Reshaping a nanobody against a DUF5622 protein

A phenylalanine on a loop of the target was the landmark of this site, with hydrophobic residues on one side and a strand leading out of a proline-containing loop on the other. The target was a DUF5622 domain-containing protein from Desulfurococcaceae, possibly one domain of a longer chain, and the binder was a 120-residue nanobody. Nothing here was measured: every structure and outcome is a prediction.

Target sequence: MGLKHGKYVYVDRLDGSYVKVRVLNIRFHKKTEEKIDVTNPTRYIVTGTVVSKPPARAIVISIEALPEEVRNLVRSV

Starting nanobody: DVQLVESGGGLVQAGGSLGLSCAASGTIFSFLDVGWYRQAPGKQREMVATSSSGGSTNYADSAKGRFTISRDNAKNTVYLQMNSLKPEDTAVYYCNYRLNTSGGYGDDYWGQGTQVTVSS

Backbone model:
Amino acid sequence: MGLKHGKYVYVDRLDGSYVKVRVLNIRFHKKTEEKIDVTNPTRYIVTGTVVSKPPARAIVISIEALPEEVRNLVRSV
Amino acid sequence: DVQLVESGGGLVQAGGSLGLSCAASGTIFSFLDVGWYRQAPGKQREMVATSSSGGSTNYADSAKGRFTISRDNAKNTVYLQMNSLKPEDTAVYYCNYRLNTSGGYGDDYWGQGTQVTVSS
């Protein structure tokens, strides 16, 4: 049984646009004993939401920090 | 909460070398900007070296050529290799994580610090 706990982030495409992406089974501000492999592309759900300005205080991640398969998906939306 | 644990500080003779490490408990280390800062008595905390999540590094002029920052995302650890140490490098060294957010705010996490003392 897997727990589905995800967090939305905005990926900076470095061209003035951001893509909303859900990162599964991740906690940004909490200690965890489980090592979570963020290099695994299946942790990411790339949405079709593209914005020029993420909501205030939204987590922003550089596209360069993502696995290559995810980077390609983020570029294509 | 994310916790940062520095290690590797100590007493070393001038001209010597010392390696610092900072392990983080957390699931997002590869998304973070990380860095090393230091504070000597009576002085403001200053940046020593930073490593962005995008792969860029930056060094203070005082560290350039002598110190090397590196990160191991698999171990959630950032390192500072310090060579050619001088008495003026004596300080408490802190590691920092930064989770970037929109609007110019980021969440910073700081360790408790590790003392580095360089004797002449």

Numbering runs sequentially along each chain, without an antibody scheme. In the starting model, CDR1 covered the landmark, target F28. Binder I28 touched it and target I26, binder F31 lay among target F28, V38, Y44 and I61, and binder T27 hydrogen-bonded to the backbone of target R27. In CDR3, binder L99 met target F28 and I59, N100 through S102 ran alongside target R57 through V60, Y105 leaned on target R57, and D107 and Y109 hydrogen-bonded to target H29. Each mutant carried replacements in the binder and was compared with the reference, the best design up to that point.

S102V left predicted affinity about the same. The serine had hydrogen-bonded to the backbone of target P54; valine gave that up but spread its packing from P54 to P55 and A56, perhaps an even trade. The main-chain bonds to target R57 and A58 survived, and the starting design remained the reference.

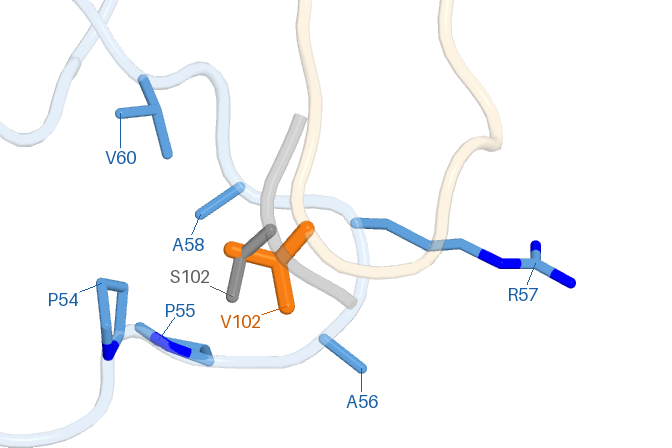
S102V beside target P54 through A58, with the old side chain gray, the new one orange and target residues blue. Each close-up shows one of several predicted models, with close polar atoms joined by dashes; only those that persist from model to model count as bonds in the text.

F31W+T101V outperformed the reference in silico. Tryptophan kept the phenylalanine's partners, reached target V23 and I26, and hydrogen-bonded to target Y44, while valine packed on target R57, A58 and I59 just as threonine had. Binder T27 lost target T32, Y105 left target R57, and D107 lost its bond to target H29. The larger indole, with its NH donor, was the plausible source of the gain, though the replacements were not separated. This mutant became the reference.

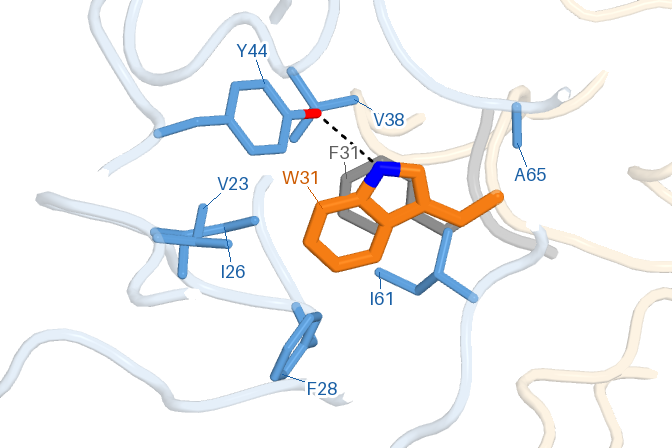
F31W among target V23, I26, F28, V38, Y44 and I61.

With T27V+S102N, predicted affinity fell. In the reference, binder T27 packed on target E33 and I36 and hydrogen-bonded to the I36 backbone; valine, lacking a hydroxyl, held no steady contact. Asparagine kept the serine's interactions and added a bond to the backbone of target P55, but binder W31 lost its bond to target Y44. The contacts pointed to CDR1 as the likelier trouble.

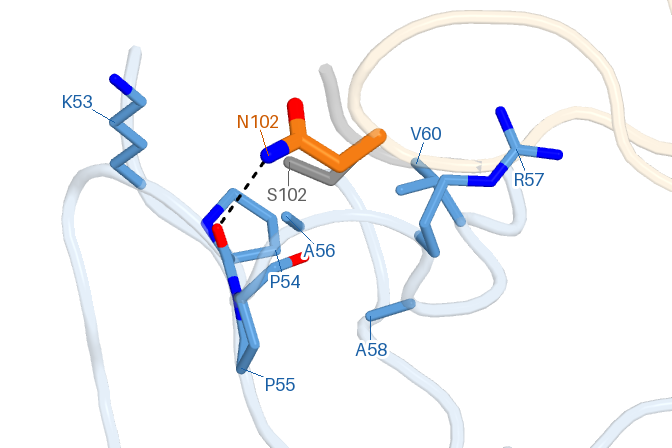
S102N against the target loop from K53 to A58.

S53L, in CDR2, underperformed in silico. Serine had only grazed target S62, E64 and A65, whereas leucine packed on A65. That added contact did not account for the loss, although a bulky hydrophobe may have been ill suited to this partly polar rim.

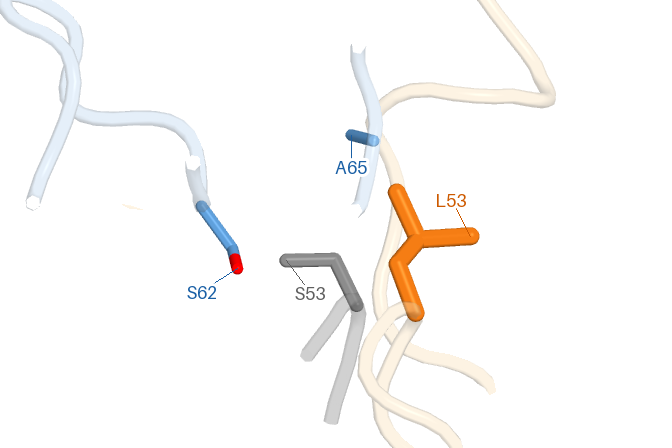
S53L near target S62 and A65.

Predicted affinity dropped sharply for G54M+L99I, and the complex could not be modelled reliably. Glycine had sat at the fringe of target S62 and E64, and leucine had rested on target I59. Either a long side chain in the CDR2 turn or branching close to the CDR3 backbone could have been responsible.

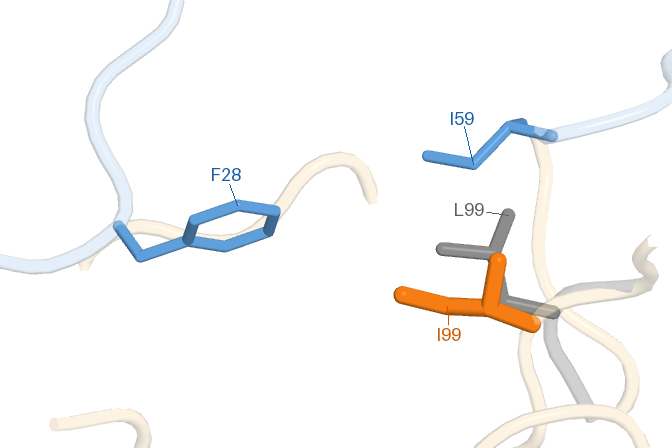
L99I with target F28 and I59.

G26A made no appreciable difference in silico. Neither glycine nor alanine engaged the target steadily, so the methyl group apparently had room but no job to do. Binder W31 lost touch with target I26 at no evident cost, and the reference stood.

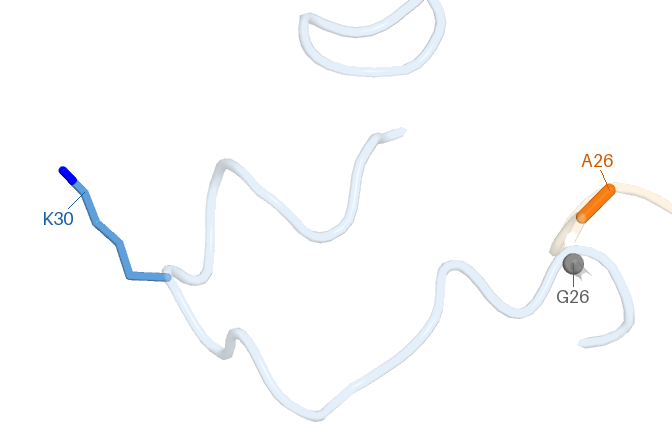
G26A near target K30.

S102Q also left predicted affinity essentially level and was not kept. Like valine, glutamine exchanged the bond to target P54 for packing along P54, P55 and A56, while the main-chain bonds to target R57 and A58 persisted. Such different side chains behaving alike suggested that this position worked chiefly through its backbone.

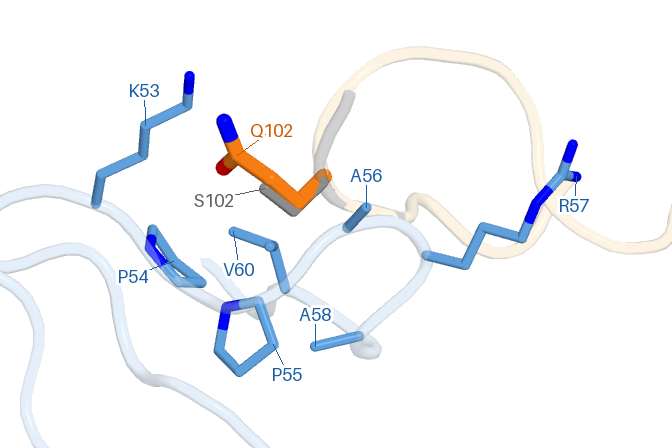
S102Q alongside target P54, P55, A56, R57 and A58.

L99S lowered predicted affinity. Serine did not maintain the leucine's contact with target I59, and CDR1 loosened too: binder T27 let go of target I36, and binder I28 of target F28. The leucine may therefore have helped seat both loops.

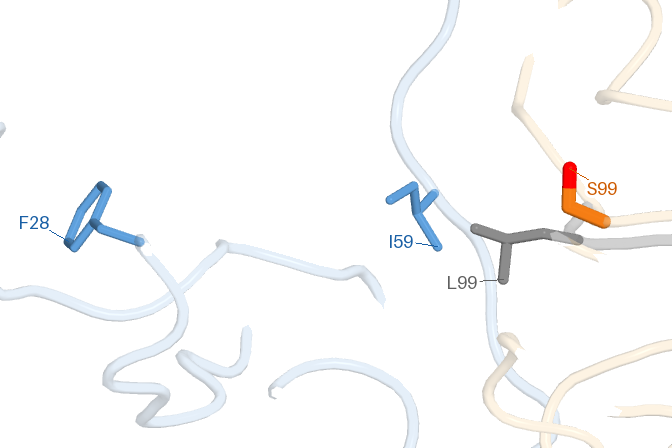
L99S opposite target F28 and I59.

G54L underperformed the reference in silico. Leucine packed on target L14 and S62, where glycine had hardly reached the surface, but binder I28 came away from target F28. Bulk here may have strained the turn or nudged the nanobody, which would also fit the earlier methionine mutant.

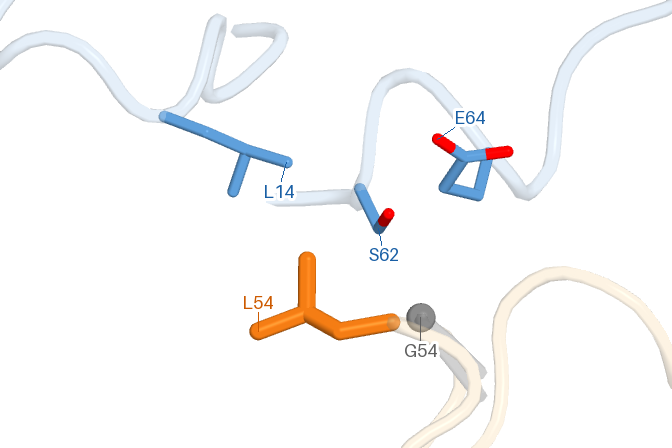
G54L near target L14, S62 and E64.

For I28D+G55R, predicted affinity went down. Arginine reached target E64, which glycine had not engaged. Aspartate, however, traded the isoleucine's contact with target F28 for one with V38, and binder T27 lost its hold on target I36. A carboxylate in such hydrophobic surroundings was probably costly, though removing the glycine could have contributed.

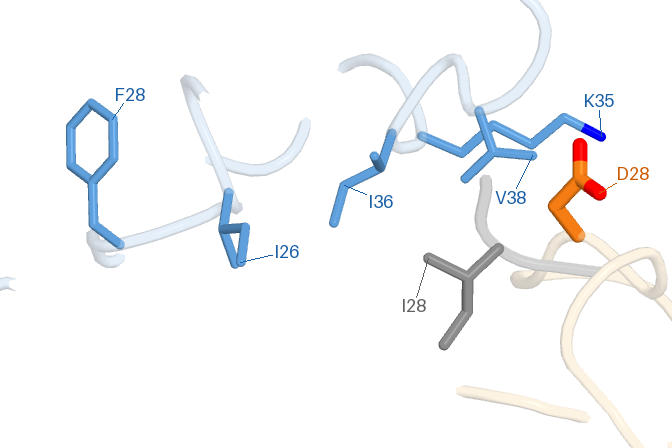
I28D among target I26, F28, I36 and V38.

L99T likewise underperformed in silico. Threonine failed to hold target I59, binder T27 again released target I36, and the bond from binder W31 to target Y44 disappeared. New packing of binder I28 on target V38 and N100 on target V60 did not compensate. As with serine, a short polar side chain seemed a poor substitute for leucine.

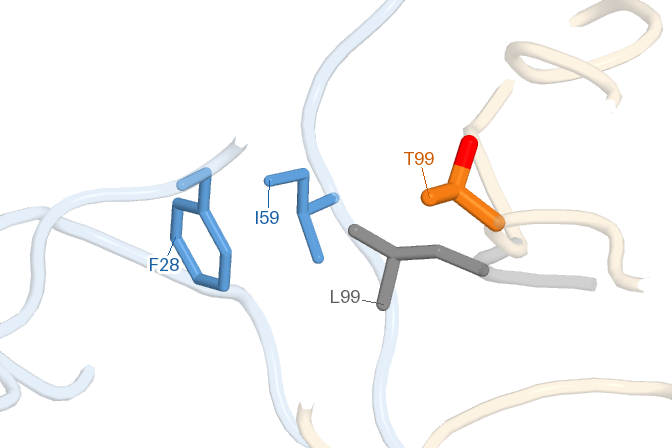
L99T facing target F28 and I59.

T27V on its own reduced predicted affinity. The contacts with target E33 and I36 vanished and the pose shifted: binder I28 slid from target F28 to I36 and V38, and W31 lost target I26 and its bond to Y44. Valine is nearly the same shape as threonine, so the hydroxyl probably helped position CDR1. This replacement could by itself explain the earlier result with T27V+S102N.

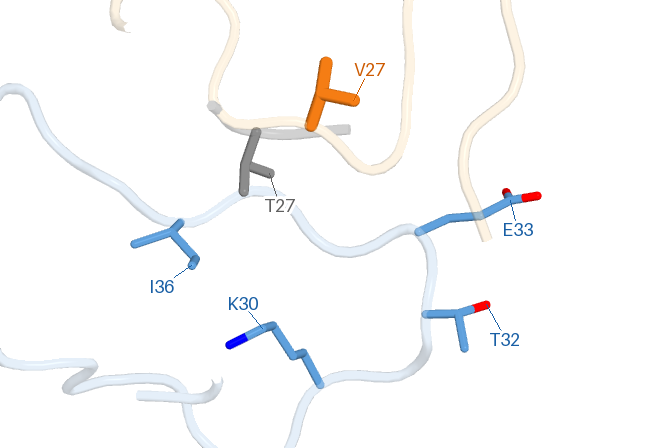
T27V near target K30, T32, E33 and I36.

T27F+L99M underperformed by a wide margin in silico. Methionine kept target I59 and added F28, but phenylalanine found no steady partner in place of the threonine's, and binder W31 again lost its bond to target Y44. The missing hydroxyl fitted the valine results, but the extra damage could not be assigned to either replacement.

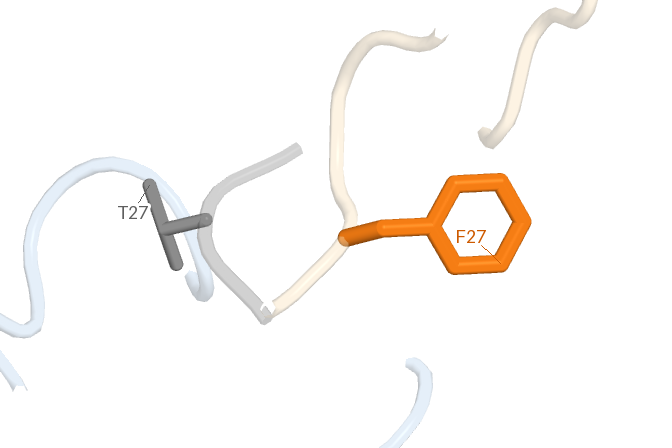
T27F, with the old binder laid onto the new pose and no target residue close enough to draw.

W31I caused a steep fall in predicted affinity, and no dependable pose emerged. Tryptophan had spanned target V23, I26, F28, V38, Y44 and I61. Isoleucine, although hydrophobic, was presumably too small to cover that pocket, and it could not hydrogen-bond to Y44.

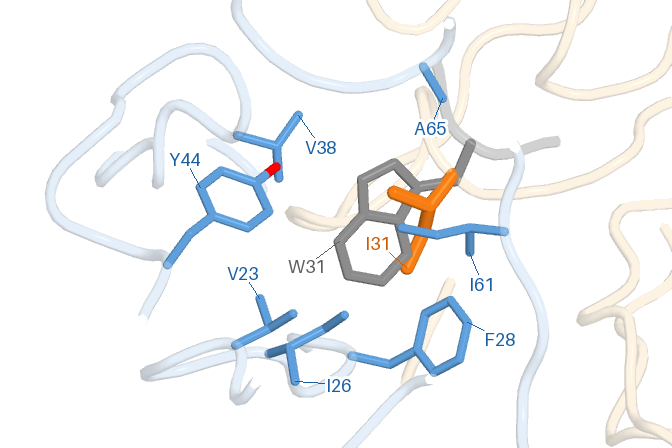
W31I with target V23, I26, F28, V38, Y44 and I61.

W31M, too, fell far below the reference in silico, with the placement of the nanobody uncertain. Methionine offered more reach than isoleucine, but the pocket appeared to need the broad, rigid face of a ring.

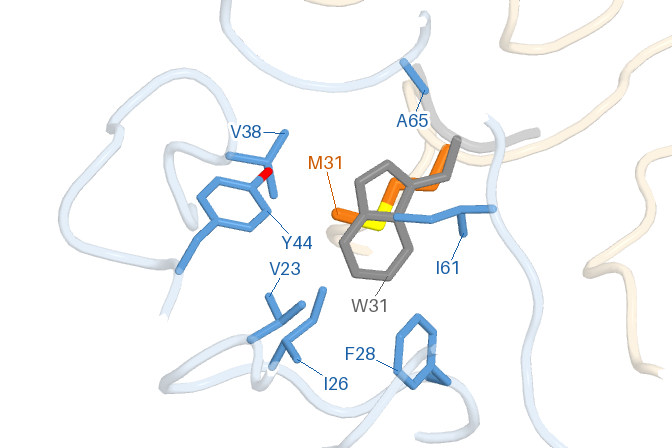
W31M with target V23, F28, V38, Y44 and I61.

With V101R, predicted affinity rose substantially. Arginine preserved the valine's packing on target R57, A58 and I59 and added a hydrogen bond to the R57 backbone, while binder Y105 returned to R57. Its long aliphatic stem could evidently stand in for valine while also supplying a polar anchor, even beside another arginine. This mutant became the reference, with W31 now packed on target V9, V23, I26, V38 and I61 and still bonded to Y44.

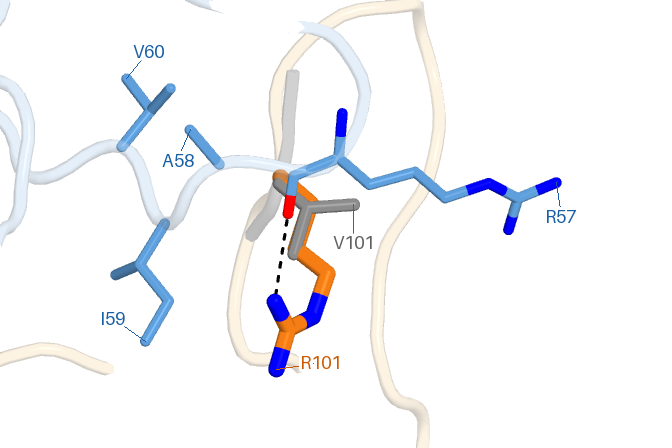
V101R along target R57, A58, I59 and V60.

W31D sent predicted affinity far down and left no trustworthy pose. A small charged group had replaced the indole among the target's valines and isoleucines, probably leaving the pocket unfilled and making burial expensive. Binder R101 did not rescue it.

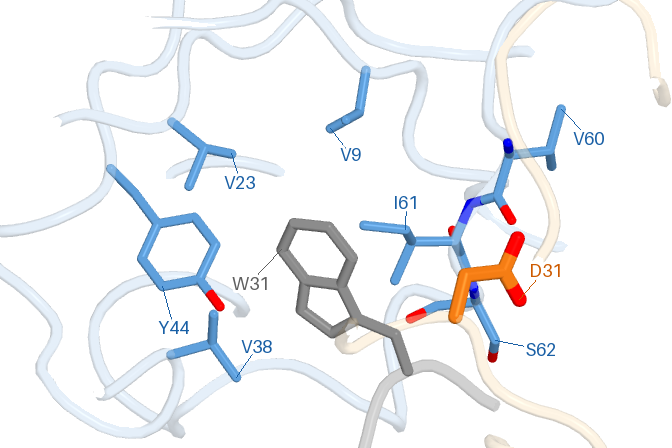
W31D laid onto the earlier design's pose, with target V9, V23, V38, Y44 and I61.

W31F+N100K underperformed in silico. Phenylalanine did hold a pose, packing on target F28, V38, Y44 and I61, but it gave up V9, V23, I26 and the Y44 hydrogen bond. Lysine retained the main-chain bond to target V60. Gains elsewhere, including a bond from binder R101 to target H29, were not enough. The smaller ring was a plausible cause, but lysine may have shared the blame.

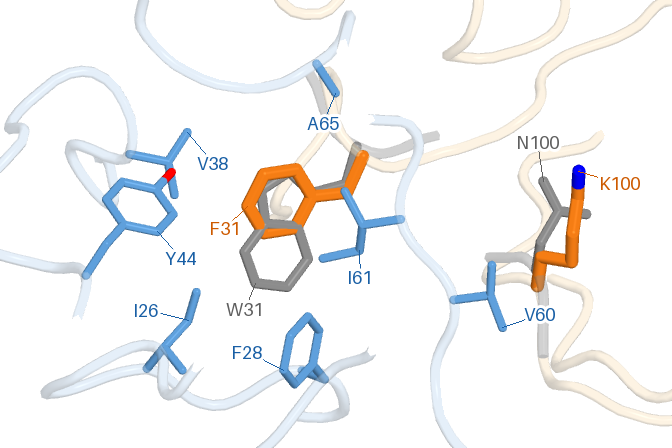
W31F+N100K with target F28, V38, Y44, V60 and I61.

Predicted affinity also declined with N100L. Leucine made the same main-chain bond to target V60 as asparagine, so the contacts offered no explanation. Asparagine may have supported the shape of CDR3, which would also fit the lysine mutant.

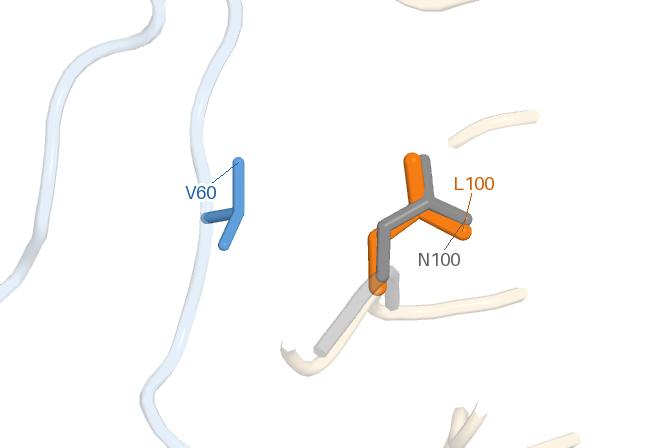
N100L beside target V60.

The best design overall was the V101R mutant, which differed from the start by F31W+T101R and far outperformed it in silico, with a confidently modelled interface.

Final nanobody: DVQLVESGGGLVQAGGSLGLSCAASGTIFSWLDVGWYRQAPGKQREMVATSSSGGSTNYADSAKGRFTISRDNAKNTVYLQMNSLKPEDTAVYYCNYRLNRSGGYGDDYWGQGTQVTVSS

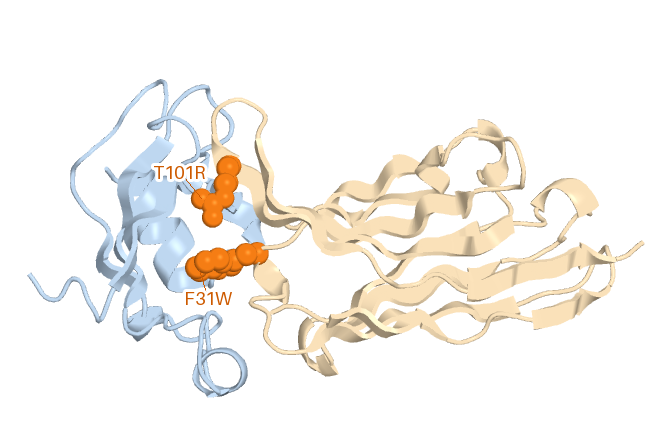
The final complex, with the target pale blue, the binder pale orange and the side chains that differ from the start as orange spheres.

Taken together, the predictions favored a large aromatic at binder position 31, preferably tryptophan, filling the pocket around target V23, I26, V38 and I61 and hydrogen-bonding to Y44. They also favored CDR3 running along target R57 through V60, with leucine at 99 on target I59, asparagine at 100 paired with the V60 backbone, arginine at 101 bonded to the R57 backbone, and Y105 resting on R57. Binder position 102 accepted serine, valine or glutamine, all with the same main-chain bonds. Threonine at binder position 27 was worth keeping, although it was not among the final model's contacts. The models argued against non-aromatic residues at 31, short polar ones at 99, hydrophobic ones at 27 or 100, and added bulk at 53 or 54 in CDR2.